The target is cytidine deaminase from Neisseriales.

Target sequence: MNKQITINYTCFDSINELTAADKMLVELARETTNSAYAPYSKFHVGAIAKLTNGHIAKGSNQENVSYPVCMCAEQTLVLGLVNELNAGNKIETIVVSYNTQNGRTDIPASPCGKCRQFLFEFETRQKQNIRIIMSGMSGAVHIVDSVADLLPFAFNSEF

Starting binder sequence: PSQVIELILRHEDDVKRLAEENGVDVEEVLPKMGDFVKTLKNGDIDDEDVVLMINVFVEIVKSA

Co-folded model of the target and the binder:
Amino acid sequence: MNKQITINYTCFDSINELTAADKMLVELARETTNSAYAPYSKFHVGAIAKLTNGHIAKGSNQENVSYPVCMCAEQTLVLGLVNELNAGNKIETIVVSYNTQNGRTDIPASPCGKCRQFLFEFETRQKQNIRIIMSGMSGAVHIVDSVADLLPFAFNSEF
Amino acid sequence: PSQVIELILRHEDDVKRLAEENGVDVEEVLPKMGDFVKTLKNGDIDDEDVVLMINVFVEIVKSA
């Protein structure tokens, strides 16, 4: 018997179609790309978290000449939030944006596979979905309602 | 537009407090909030959105 998984997402043609709140977060994520250190790839990623208590946090990718040492924006973002999370605060929304001179910036980019698994751990720990907003410097915006939507058949600790 | 300005004025103390707490000049934050408001359709913004707006634009100025 064949079975099916359906992943739903929302697509907006531009940030002008977002709620004021989501538009503000995307603008901050776009600005945060300037904090990236990316001399090797020239791919600058900015990530923003909005916590349920209204706090805002920022992260950006930090490259290293030894590529396995590179940290993605999502890692720097969430690892910087550990004290807030340990205090019982939860991540409501994460926004990711990118900028580069070596390619297009007008389509949404998704977290890489490593970062999807990384974020999934925190979504599981907090027992509340994390909304993921994906954008570039312009163009369409993609929204999914959870990290789990980016990672069907996710590896988890329920074994 | 004037409705959003009135919302922002209702939170004037929050703008000053958050700017001071983050070491940023209110005079740098307010124009950016104003420019953002010009991009909004028909004032679909409430008090919670204004508080978020203050926090977002304080962070943008802080990072500049």

Every structure and effect on binding here is a computed estimate, not a measurement.

Consider Phe36Lys/Leu52Arg/Phe57Leu/Ile60Leu in the binder. Does it raise, lower or preserve predicted binding? It lowers it. Phe36, Leu52 and Ile60 originally cover the target's helical surface from Ala20 to Glu31, while Phe57 grazes it. The variant docks differently, with none of the new residues in lasting contact. Charges probably suit the greasy patch around the target's Met24 poorly.

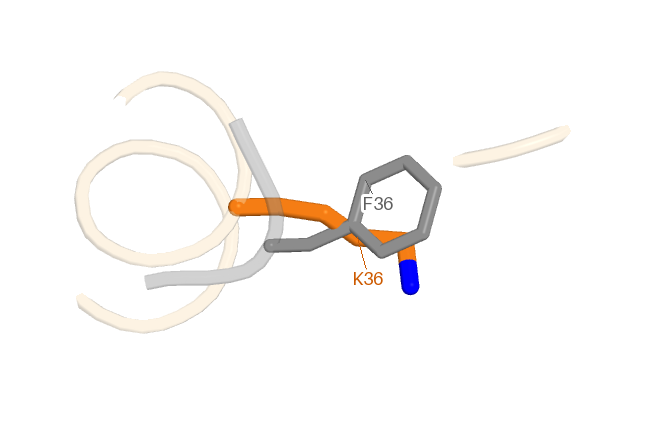
Phe36Lys, with the old binder overlaid on the new pose, shows the old side chain gray and the new orange, with no target residue (blue in these close-ups) near enough to draw. Here and below, any dashes link polar atoms that lie close in one sampled model; some don't hold up in repeat predictions, and the text doesn't count them.

Would Thr39Ala/Leu52Phe/Glu59Arg/Ile60Ser bind any differently from the running best, still the starting design? Yes, far more weakly in the prediction, with no reliable placement. Alanine lacks the hydroxyl of Thr39, which hydrogen-bonds to the target's Lys23. Arginine puts a positive charge where Glu59 pairs with the target's Lys58, and may be repelled.

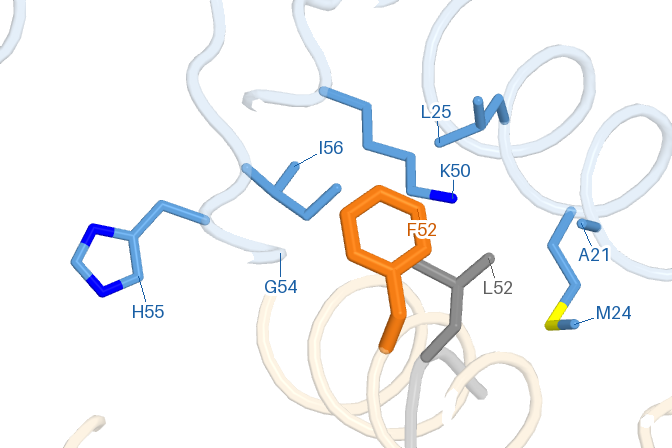
Leu52Phe is overlaid on the earlier pose, near the target's Ala21, Met24 and Ile56.

Is predicted binding worse or better with Thr39Gln/Val56Phe/Glu59Met/Ser63Leu? Much worse, and the docking becomes uncertain. The binder's Val56 nestles against the target's Met24 and Leu28, where a ring may be too bulky. The swaps also remove the charge and the hydroxyl with which Glu59 and Ser63 hold the target's Lys58.

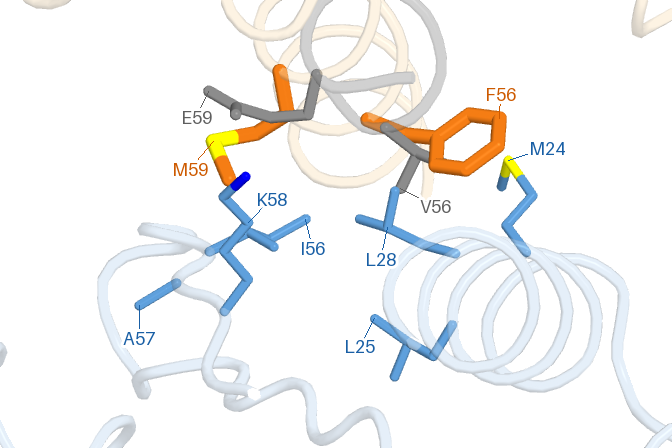
Val56Phe and Glu59Met appear with the target's Met24, Leu28 and Lys58.

How does Leu52Gln/Met53Ile/Phe57Tyr/Glu59Phe compare with the running best in predicted affinity? It falls far short, finding no convincing position. Leu52 and Met53, on the binder's third helix, both lie against the target's Met24. Polar glutamine is probably a poor partner there, and phenylalanine cannot keep Glu59's salt bridge.

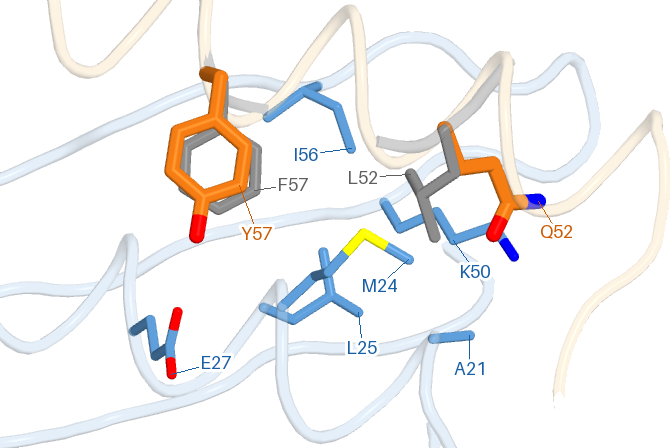
Leu52Gln and Phe57Tyr are overlaid on the earlier pose, by the target's Ala21, Met24 and Glu27.

Does Phe36Tyr/Asp44Leu/Val56Trp/Phe57His make the binder less effective? Yes, its predicted binding drops sharply and no trustworthy complex emerges. Asp44, in a loop, and Phe57 only skim the target, whereas Phe36 and Val56 both press on its Met24. Crowding from tryptophan in valine's place is plausible, though this step cannot isolate it.

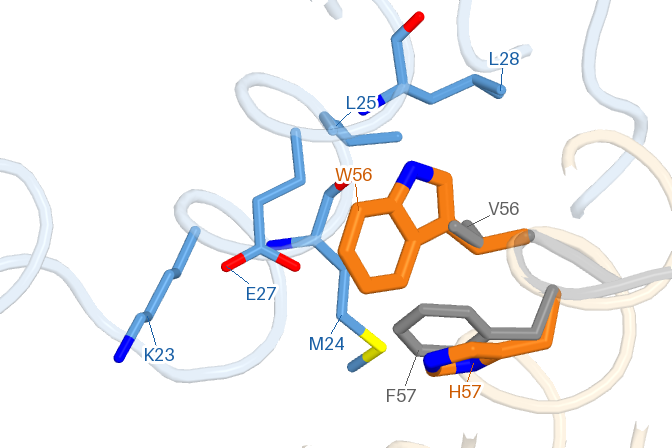
Val56Trp and Phe57His are overlaid on the earlier pose, beside the target's Met24, Glu27 and Leu28.

Consider Thr39Phe/Leu40Arg/Asp44Pro/Val56Thr. Does predicted binding rise, fall or hold? It falls steeply, leaving the binder's position unresolved. Phenylalanine removes the hydroxyl near the target's Lys23, and arginine replaces the leucine resting on its Ala20. Threonine matches valine in size but brings a hydroxyl to a nonpolar contact, so polarity may matter at binder position 56 too.

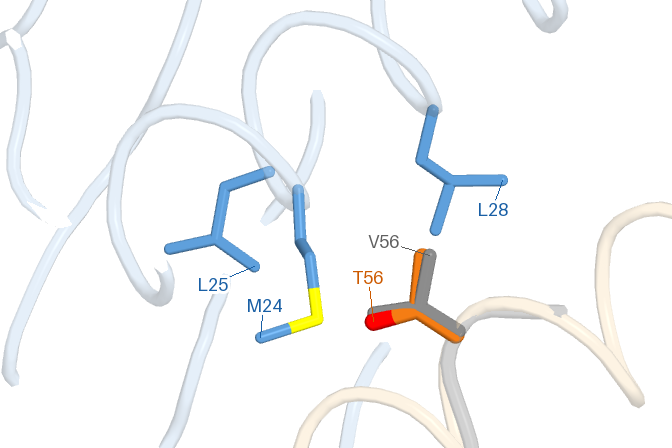
Val56Thr is overlaid on the earlier pose, facing the target's Met24, Leu25 and Leu28.

Would Asp49Asn/Leu52Tyr/Glu59Ala/Ile60Met change how the binder binds? Yes, it is predicted to bind far more weakly, in no dependable orientation. Asp49 is marginal to the interface, but Leu52 fits among the target's Ala21, Met24 and Ile56, a space tyrosine may overfill. Alanine also gives up Glu59's charge and its reach to the target's Leu28.

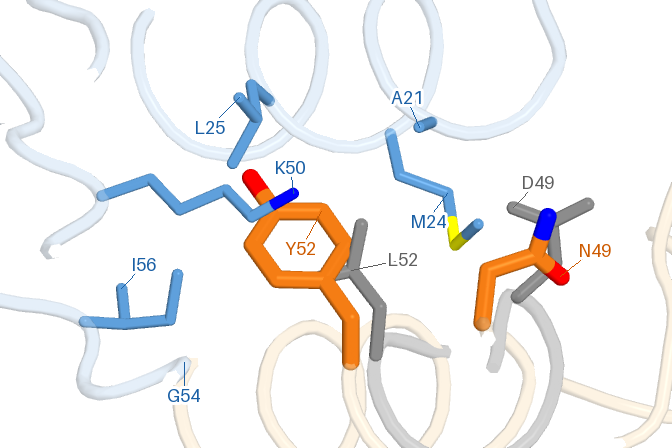
Leu52Tyr and Asp49Asn are overlaid on the earlier pose, near the target's Ala21, Met24 and Ile56.

Is binding expected to be worse or better with Leu40Pro/Met53Arg/Glu59Leu/Ser63Glu? Far worse, with no clear docking. Arginine brings charge to Met53's contact with the target's Met24, and proline shortens the side chain covering its Ala20. Glu63 could in principle replace Glu59 as partner to the target's Lys58, but no rescue is apparent.

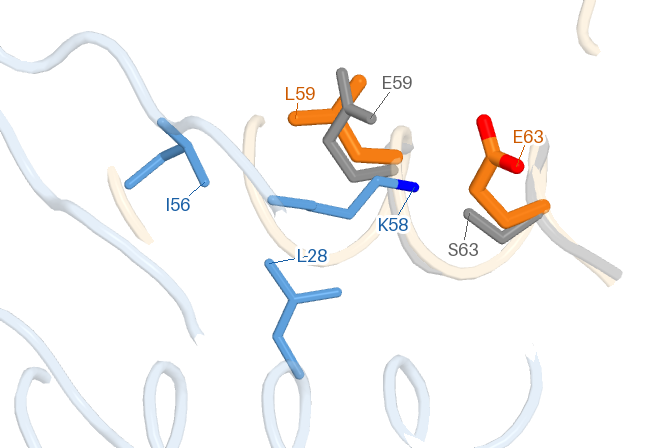
Glu59Leu and Ser63Glu are overlaid on the earlier pose, by the target's Leu28, Ile56 and Lys58.

How does Lys41Pro/Gly43Pro/Asn55Arg/Ile60Arg measure up in predicted affinity? It far outperforms the start and becomes the running best. Arg60 keeps isoleucine's packing against the target's Leu28 and Glu31 while adding salt bridges to Glu27 and Glu31, its long stem and charged tip suiting both kinds of surface. Arg55 lies against the target's strand at His55 and Ile56, where asparagine had no lasting contact.

The prolines may stiffen the binder's loop, though Pro41 only brushes the target's Asn16 and Pro43 stays clear. Nearby, the binder's Ile45 settles onto the target's Ala20, and its Leu52 trades the target's Ile56 for Lys50. The swaps arrive together, so they share the credit.

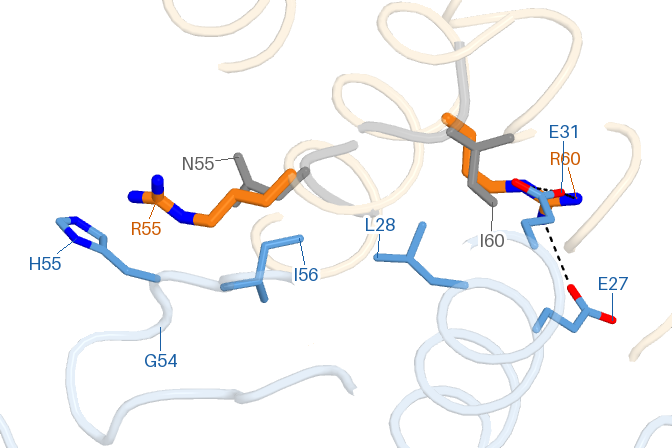
Ile60Arg and Asn55Arg appear with the target's Glu27, Leu28, Glu31, His55 and Ile56.

Does Phe36Tyr/Leu40Ala/Met53Phe/Arg55Met leave this new running best less effective? Yes, far less by prediction, and its placement becomes doubtful. Alanine may be too short to cover the target's Ala20, and phenylalanine too rigid against its Met24. Methionine also replaces the arginine lying on the target's His55.

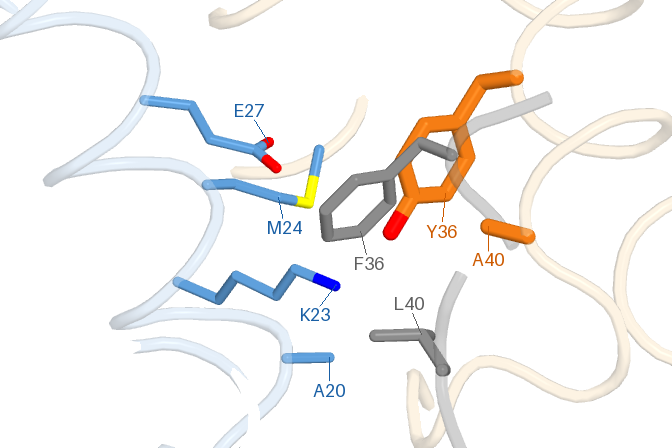
Phe36Tyr and Leu40Ala appear with the target's Ala20, Lys23, Met24 and Glu27.

Consider Lys16Glu/Glu28Lys/Leu52Val/Ser63Glu. Does it raise, lower or preserve predicted binding? It lowers it greatly, with no credible fit. The binder's Lys16 and Glu28 have no stable hold on the target, so contacts say nothing about those charge reversals. Valine may fall short of the target's Ala21, Met24 and Lys50, which Leu52 reaches, and Glu63 might be repelled by the target's Glu31.

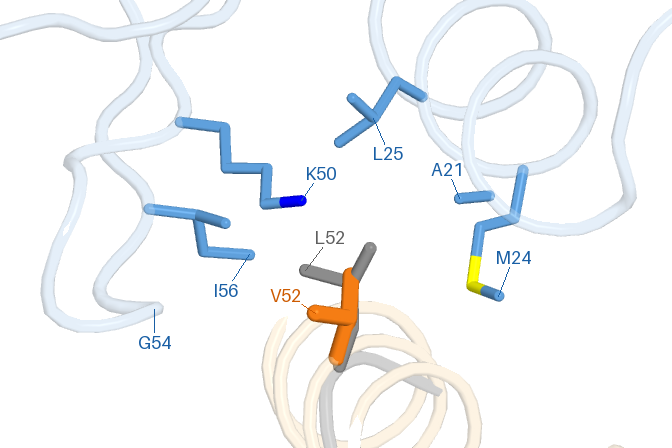
Leu52Val is overlaid on the earlier pose, among the target's Ala21, Met24 and Lys50.

Would Asp49Phe/Met53Leu/Val56Met/Arg60Asn bind any differently from the running best? Yes, much more weakly according to the prediction, which cannot place it firmly. Short, neutral asparagine cannot reproduce Arg60's salt bridges to the target's Glu27 and Glu31. The other swaps all reshape the surface facing the target's Met24 and may add to the loss.

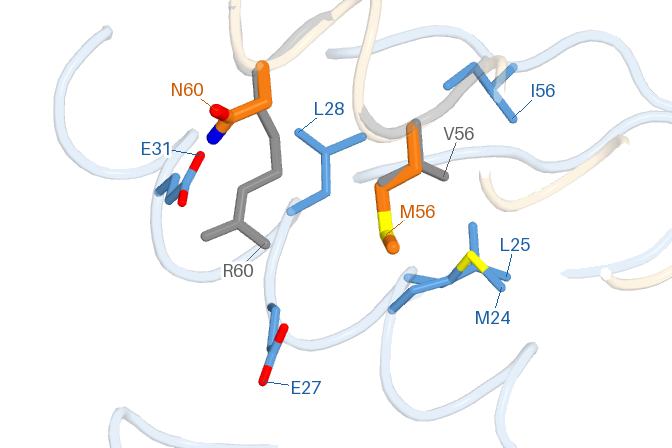
Arg60Asn and Val56Met are overlaid on the earlier pose, by the target's Met24, Glu27, Leu28 and Glu31.

Is predicted binding worse or better with Glu28Lys/Met53Ala/Arg60Ile/Ser63Leu? Far worse, and no firm arrangement appears. Returning to isoleucine removes the charge that pairs with the target's glutamates, while alanine strips away most of the side chain leaning on its Met24. Leucine also cannot make Ser63's hydrogen bond to the target's Lys58, but individual costs are unknown.

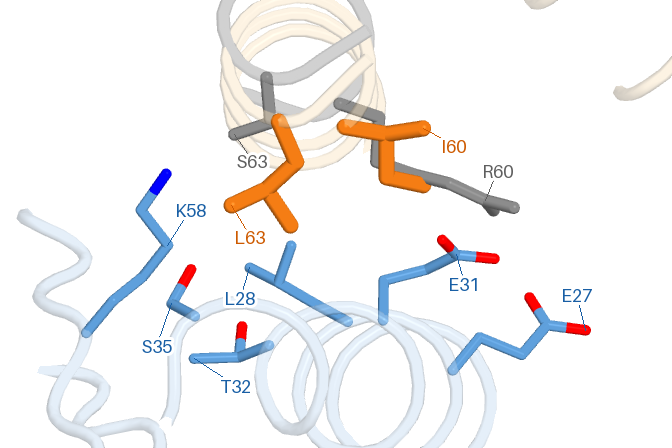
Arg60Ile and Ser63Leu appear with the target's Glu27, Leu28, Glu31 and Lys58.

How does Gln3Pro/Thr39Ser/Ser63Leu/Ala64Gln compare in predicted affinity? It outperforms the running best and takes its place. Ser39 keeps threonine's hydrogen bonding to the target's Lys23. Leu63 exchanges a hydrogen bond to the target's Lys58 for packing against that lysine and Glu31, probably along their carbon stems. Ser63Leu also features in earlier losing steps, so its companions evidently matter.

Pro3 and Gln64 make no lasting target contact. The binder's Leu52 regains the target's Ile56 as Arg55 leaves it, and its Ile45 eases off the target's Ala20. No single swap can claim the gain.

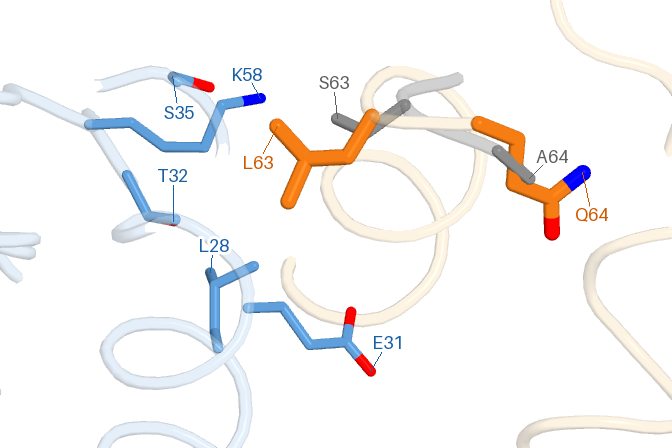
Ser63Leu and Ala64Gln appear with the target's Leu28, Glu31, Ser35 and Lys58.

Does Phe36Leu/Leu52Met/Arg55Asn/Glu59Lys make the binder less effective? Yes, predicted binding is much weaker and the docking unreliable. Lys59 would face the target's Lys58, turning attraction into likely repulsion. Leucine offers less surface than Phe36 to the target's Ala20, Lys23 and Met24, and asparagine probably cannot reach its His55 as Arg55 does.

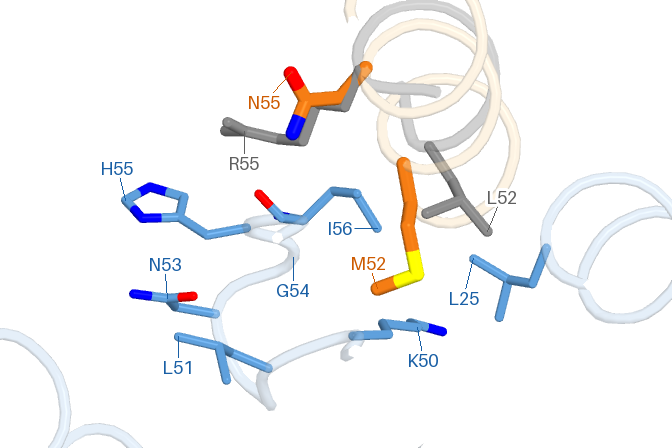
Leu52Met and Arg55Asn are overlaid on the earlier pose, near the target's Lys50, His55 and Ile56.

Consider Phe36Tyr/Leu40Met/Ile45Val/Arg55Gln. Does predicted binding rise, fall or hold? It falls, although new hydrogen bonds form. Tyr36 bonds to the target's Glu27, and Gln55 to the backbone of its Gly54 and Ile56. However, Tyr36 keeps the target's Met24 while leaving Ala20 and Lys23, Met40 and Val45 only graze that alanine, and Ser39 loses its bonds to that lysine. Loosening this end of the interface seems to outweigh the gains.

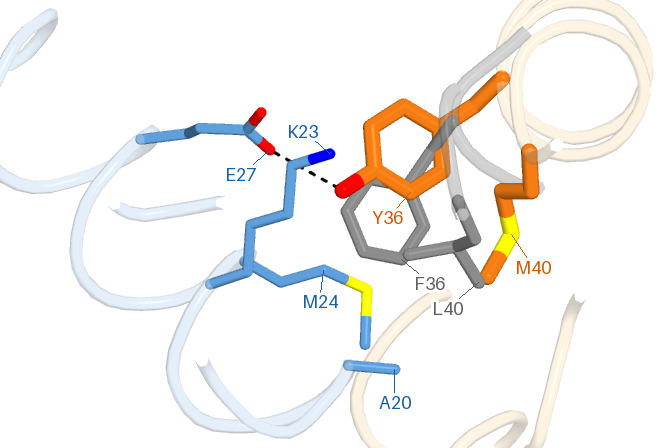
Phe36Tyr and Leu40Met appear with the target's Ala20, Lys23, Met24 and Glu27.

Which design comes out best overall? It is the one carrying Lys41Pro/Gly43Pro/Asn55Arg/Ile60Arg together with Gln3Pro/Thr39Ser/Ser63Leu/Ala64Gln, predicted to bind far better than the start through a confidently modelled interface.

Final binder sequence: PSPVIELILRHEDDVKRLAEENGVDVEEVLPKMGDFVKSLPNPDIDDEDVVLMIRVFVERVKLQ

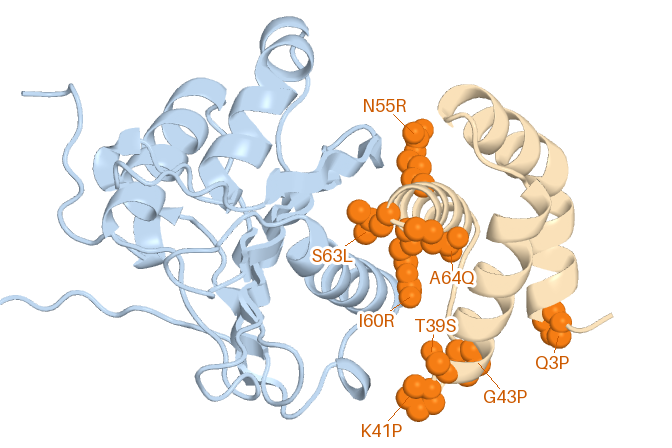
The final complex shows the target pale blue and the binder pale orange, with side chains that differ from the start as orange spheres.

So what does this target want from a binder? The predictions favor nonpolar cover for its Ala20, Ala21, Met24 and Leu28, supplied by the binder's Phe36, Leu40, Leu52, Met53 and Val56. Around that core, they favor a small hydroxyl side chain at binder position 39 for the target's Lys23, glutamate at 59 for its Lys58, and arginine at 60 for its Glu27 and Glu31. Arginine at 55 and leucine at 63 extend the packing to the target's His55, Glu31 and Lys58, and loop prolines at 41 and 43 accompany the larger gain.

Since every step combines swaps, the warnings are inferences. The predictions disfavor charged or polar groups in the binder's nonpolar patch, aromatic rings at 52, 53 or 56, removing the charge at 59 or 60, and gaining hydrogen bonds at the expense of the grip on the target's Ala20 and Lys23.